Changing a nanobody against a C-type lectin domain-containing protein

The target is a C-type lectin domain-containing protein from Pelodiscus sinensis.

Target sequence: MCSPPGLPAACCPDDWIKIQRECFYFSKAQGDWTNGQNSCSSLNASLAWIDSPEVLGSLLPYPGKLDHWIGLRKDTVGVWRWVNGTEFDHRFQIQGGAYCVYLDKEVKVISSSCSTERKWICSKL

Starting nanobody binder, numbered sequentially along the chain: QVQLVESGGALVQPGGSLRLSCAASGFTISTSTVRWYRQAPGKEREWVAGMIKRYNVASYEDSVKGRFTISRDDARNTVYLQMNSLKPEDTAVYYCNVHGSSEYWGQGTQVTVSS

Nothing here is measured: every structure and outcome is a computed prediction.

Is R35K+R54K+V57S neutral as far as binding goes? No, it is predicted to be very detrimental. In the starting design, Arg35 of CDR1 hydrogen-bonds to the backbone of target Leu60 and Lys105. In CDR2, Arg54 forms a salt bridge with target Glu106, and Val57 rests on target Pro53. Lysine keeps arginine's charge but has less reach, and serine gives up valine's nonpolar surface. The mutant cannot be placed reliably, so its contacts cannot show which change matters.

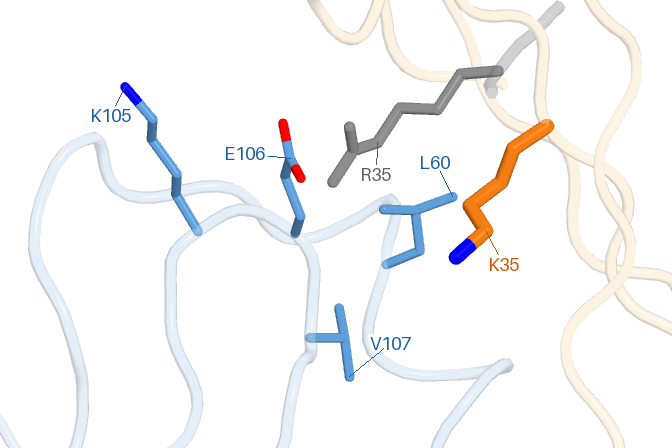
R35K near target Leu60, Lys105, Glu106 and Val107, with the old side chain gray, the new one orange and the target's residues blue. Each close-up shows one of several predicted models, with close polar atoms joined by dashes; only those that persist from model to model count as bonds in the text.

Is any binding penalty expected from T33R+R54Y+V57Y? Yes, a penalty, and the starting design remains the incumbent. Thr33 in CDR1 lies against target Glu106 and hydrogen-bonds to its backbone. A long arginine may not fit there, while the tyrosines remove the charge at 54 and add bulk at 57. With no dependable model of the complex, these are only possibilities.

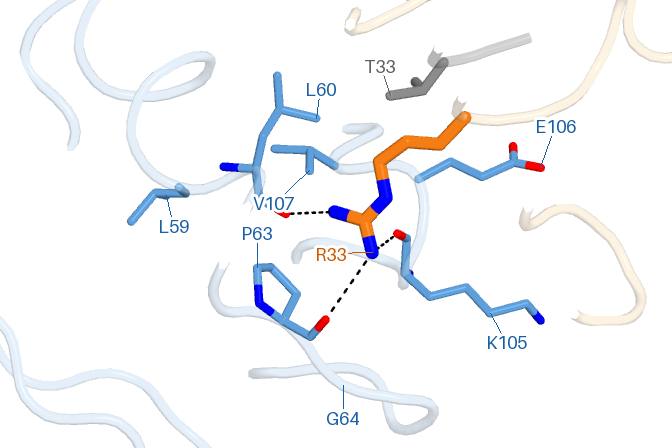
T33R near target Leu60, Pro63, Lys105 and Glu106.

Is the interaction with the target likely to be reinforced by K53L? Yes, greatly, and this mutant becomes the incumbent. Neither lysine nor leucine at this CDR2 position touches the target consistently, so direct contact does not explain the gain. Elsewhere, binder Arg35 now packs against target Leu60, binder Ser59 hydrogen-bonds to the backbone of target Gly57, and binder His99 meets target Pro63. The salt bridge from binder Glu103 to target Lys65 disappears. Leucine may help the loop settle differently.

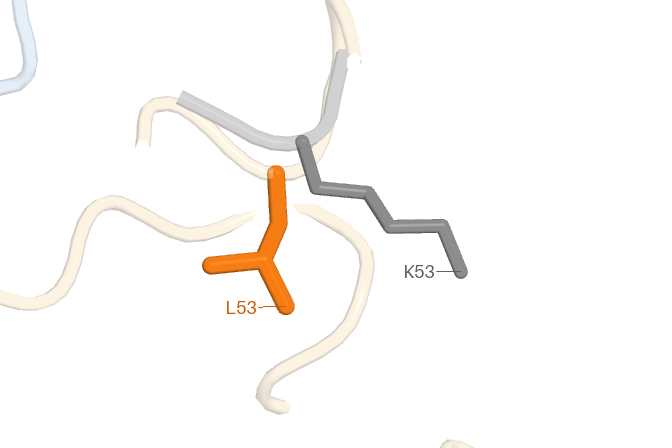
K53L, with no target residue close enough to be drawn.

How is predicted binding affected by Y55R? Very negatively. The incumbent's Tyr55, in CDR2, lies against target Leu56, Phe92, Lys108 and Val109, and hydrogen-bonds to the backbone of Gln93 and Val109. Arginine keeps only the packing with Leu56 and Phe92. Binder Arg54 picks up hydrogen bonds to the backbone of target Glu106 and Val107, but these apparently cannot compensate. A flexible, charged chain seems a poor substitute for a ring in this largely nonpolar site.

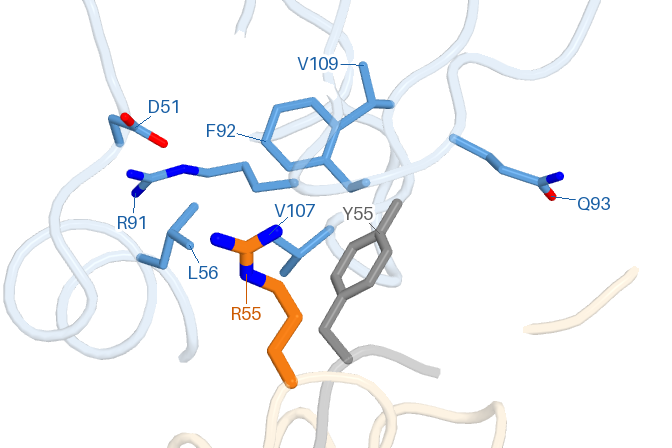
Y55R among target Leu56, Phe92, Gln93 and Val109.

What consequence does T31S+S32A+R54K have for binding? It is predicted to become stronger, and the mutant takes over as incumbent, with Leu53 retained. In CDR1, Thr31 only brushes the target, whereas Ser31 makes a hydrogen bond from its backbone to target Lys108. Position 32 grazes target Glu106 either way. Arg54 of the previous incumbent hydrogen-bonds to target Gln95 but puts its charge close to target Lys108. Lys54 keeps that bond and packs against both residues, perhaps with less repulsion. The changes come together, so none can be credited alone.

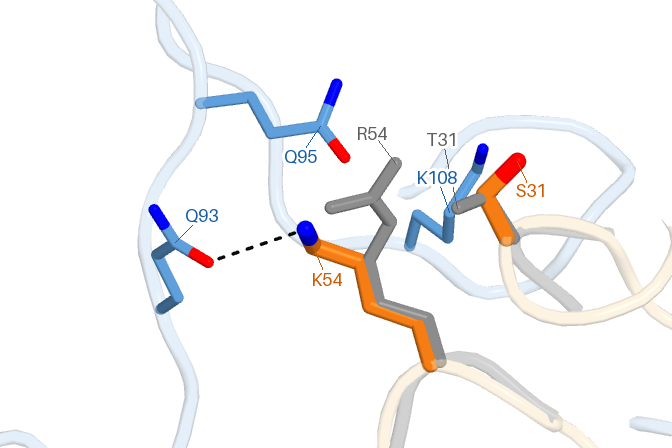
R54K and T31S near target Gln93, Gln95 and Lys108.

If we swap in S31R+V57A+H99S, does the modelled binder hold on any differently? Yes, its hold is far weaker. Arg31 preserves the backbone hydrogen bond to target Lys108, and Ala57 still meets target Pro53. The clearest difference is in CDR3, where His99 packs against target Pro63 and Lys105 but the small Ser99 only skims Lys105 and Glu106. Losing the ring is a plausible cause, though it is not tested separately.

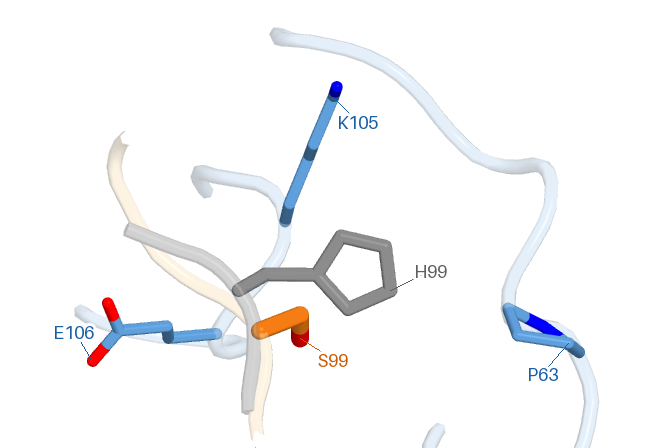
H99S near target Pro63, Lys105 and Glu106.

Does S31N+T33A+Y55F leave binding alone? No, it is computed to be detrimental. Asn31 loses the hydrogen bond to target Lys108. Ala33 keeps a main-chain bond to target Glu106 but has no hydroxyl to offer. Phe55 stays against target Leu56 and Phe92, yet loses tyrosine's hydrogen bonds and its packing with Lys108 and Val109. Binder Lys54 and Ser59 also shed contacts, while His99 gains a backbone bond to target Glu106. The missing hydroxyls may well contribute.

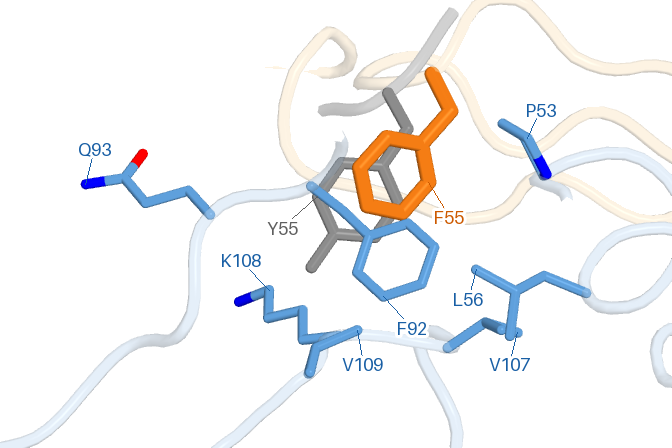
Y55F among target Leu56, Phe92, Gln93, Lys108 and Val109.

Is there a predicted penalty from T33H+R35F+G50Y? Yes, a heavy one, and no trustworthy binding arrangement emerges. The incumbent's Thr33 and Arg35 hydrogen-bond to the target backbone, while Gly50 in CDR2 sits just at the edge of target Leu60. Putting rings at all these positions probably crowds a close-fitting surface, and phenylalanine cannot supply arginine's hydrogen bonds.

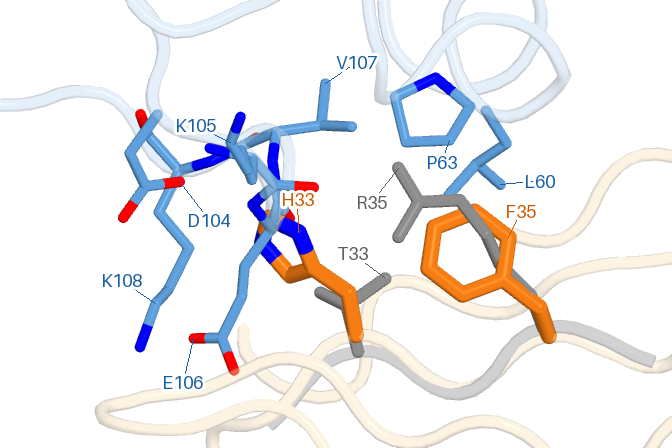
R35F and T33H, with the mutant laid onto the earlier design's pose, near target Leu60, Pro63, Lys105 and Glu106.

Is T33Y+R35S+Y55P likely to reinforce the interaction? No, it is likely to undermine it badly. Tyrosine is much bulkier than the threonine facing target Glu106. Serine is probably too short to reach Arg35's partners, target Leu60 and Lys105, and proline removes Tyr55's aromatic ring and hydroxyl while constraining the loop. The mutant's position on the target is too uncertain to divide the blame.

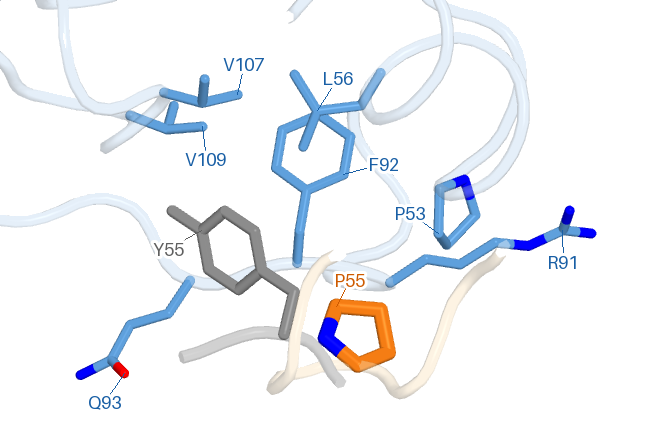
Y55P near target Leu56, Phe92, Gln93 and Val109.

How does T33V affect computed binding? Negatively, and by a large margin. Valine is about the size of threonine and still packs against target Glu106, but cannot hydrogen-bond to its backbone. Binder Ser31 also loses its bond to target Lys108, and binder Arg35 its bond to target Lys105 and its packing with Leu60. CDR2 gains contacts with target Pro53, Glu54 and Gly57, which suggests a shift in seating. This lone change points to the Thr33 hydroxyl as an anchor.

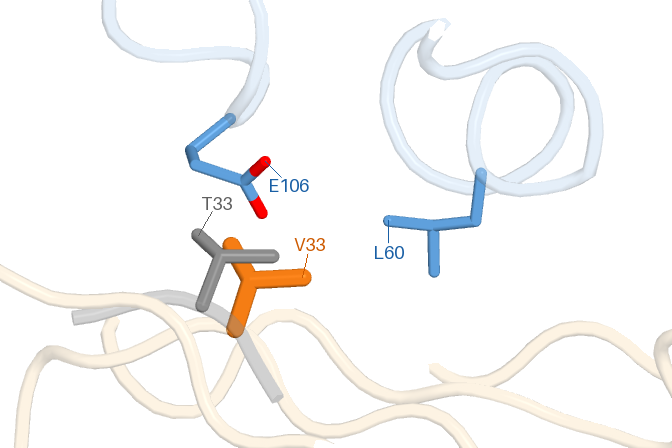
T33V beside target Leu60 and Glu106.

What does R35L mean for binding to the target? The predicted binding becomes much weaker. Leucine retains the packing against target Leu60, but loses Pro63 and the hydrogen bonds to the backbone of Leu60 and Lys105. A new contact between binder His99 and target Glu106 does not make up for it. Nonpolar contact alone seems insufficient here, where arginine offers a long chain tipped with hydrogen-bond donors suited to backbone carbonyls.

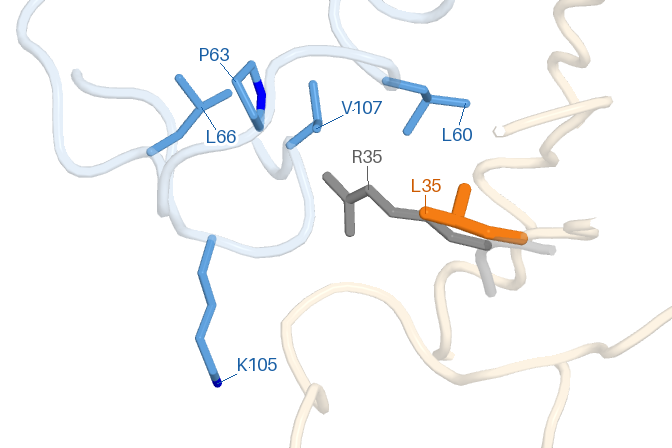
R35L near target Leu60, Pro63 and Lys105.

With I52M+K54Y+H99K swapped in, is the binder expected to hold on any differently? Yes, it loses much of its hold. Met52 in CDR2 keeps isoleucine's contacts with target Leu56, Leu60 and Val107 and adds Gly57. Tyr54 packs against target Gln95 and Lys108 but lacks the hydrogen bond to Gln95. Lys99 gives up histidine's packing and brings a positive charge near target Lys105. Binder Arg35 and Tyr55 also lose some packing, so the cost may be shared.

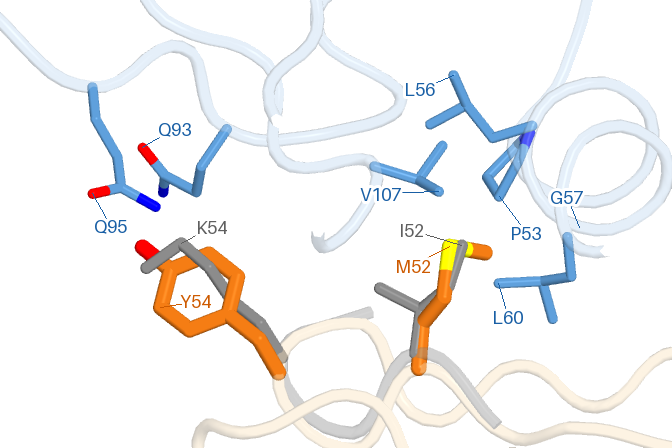
I52M and K54Y near target Leu56, Gly57, Leu60, Gln95 and Val107.

Is Y55T a neutral change? No, it is predicted to be severely detrimental, and the mutant has no reliable placement on the target. Threonine has a hydroxyl, but is probably too short to cover target Leu56 and Phe92 while reaching the backbone of Gln93 and Val109. Together with the arginine, phenylalanine and proline mutants, this suggests that the site wants both tyrosine's ring and its distant hydroxyl.

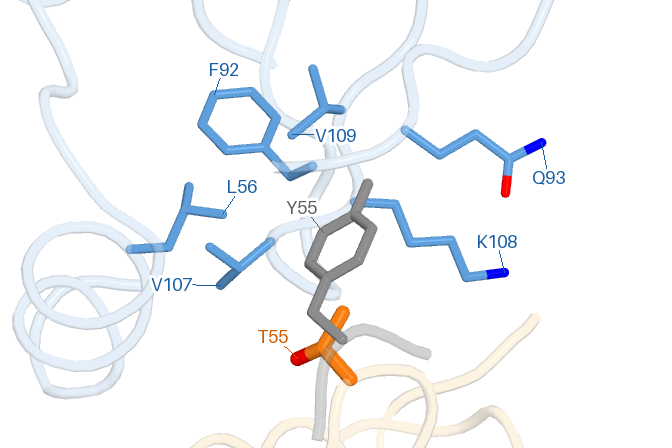
Y55T near target Leu56, Phe92, Gln93 and Val109.

Any binding penalty from S31K? Essentially none is predicted, and no bonus either, so the incumbent keeps Ser31. The hydrogen bond to target Lys108 comes from the binder's backbone and survives with lysine, as it does with arginine. The side chain seems to have some freedom, although the bond is absent in the asparagine mutant, which carries other changes too.

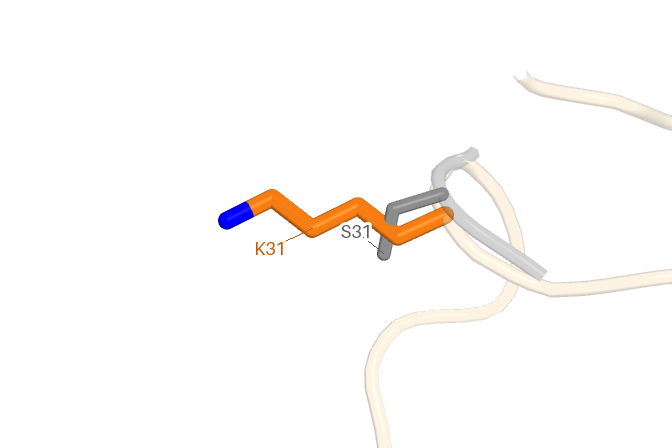
S31K, with no target residue near enough to be drawn.

Is A32T likely to strengthen the interaction? No, it likely leaves it much as it is, and Ala32 stays. Alanine and threonine both make only glancing contact with target Glu106, so the added hydroxyl and methyl appear to find nothing useful to do.

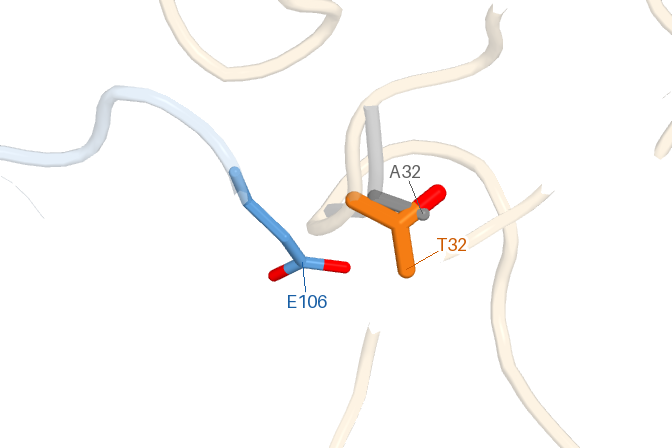
A32T beside target Glu106.

How is modelled binding affected by A32S+N56G+H99D? It suffers greatly. Ser32 grazes target Glu106 as alanine does, and position 56 in CDR2 has no lasting target contact before or after, though glycine may loosen the loop. Asp99 loses histidine's packing with target Pro63 and Lys105 and places a negative charge near Glu106. Binder Ser31 and Lys54 lose contacts with target Lys108, and binder Tyr55 trades target Leu56 for Pro53. Every His99 replacement loses the ring's packing, but each comes with other changes.

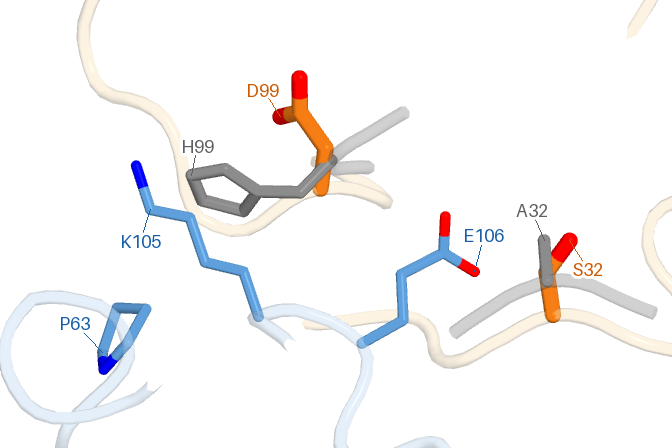
H99D and A32S near target Pro63, Lys105 and Glu106.

The best design overall is the incumbent carrying T31S+S32A+K53L+R54K. It is predicted to bind far better than the start, with a confidently modelled interface.

Final sequence: QVQLVESGGALVQPGGSLRLSCAASGFTISSATVRWYRQAPGKEREWVAGMILKYNVASYEDSVKGRFTISRDDARNTVYLQMNSLKPEDTAVYYCNVHGSSEYWGQGTQVTVSS

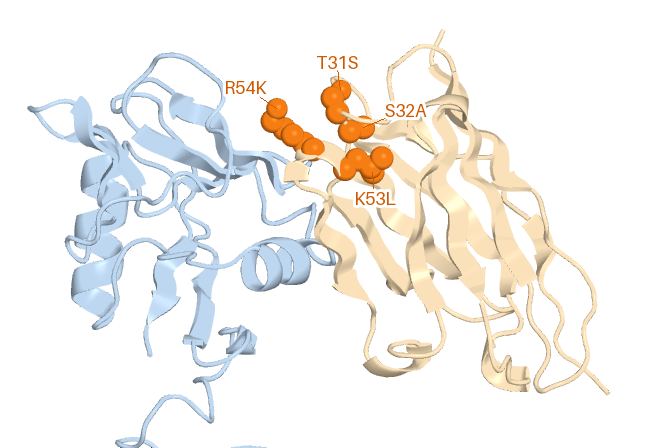
The whole final complex, with the target pale blue, the binder pale orange and the side chains that differ from the start as orange spheres.

What does this target want from a binder? The predictions favor side chains that hydrogen-bond to its backbone while packing closely around it. Single changes support this most clearly for binder Thr33, with its small hydroxyl-bearing side chain at target Glu106; Arg35, reaching target Leu60 and Lys105; and Tyr55, covering target Leu56 and Phe92 while bonding to Gln93 and Val109.

Around these, the favored design keeps nonpolar residues on the target's helical patch: framework Trp47 at Leu60 and Pro61, Ile52 at Leu56 and Leu60, and Val57 at Pro53. Binder Ser59 bonds to target Gly57. On less direct evidence, the predictions also favor His99 against target Pro63 and Lys105, and Lys54 beside target Gln95 and Lys108. Leucine is strongly preferred to lysine at binder position 53 despite making no steady contact, while positions 31 and 32 tolerate some variation.

The predictions argue against removing the hydrogen-bonding groups at 33 and 35 or replacing Tyr55 and, more tentatively, against adding bulk at 33 or giving up the ring at 99.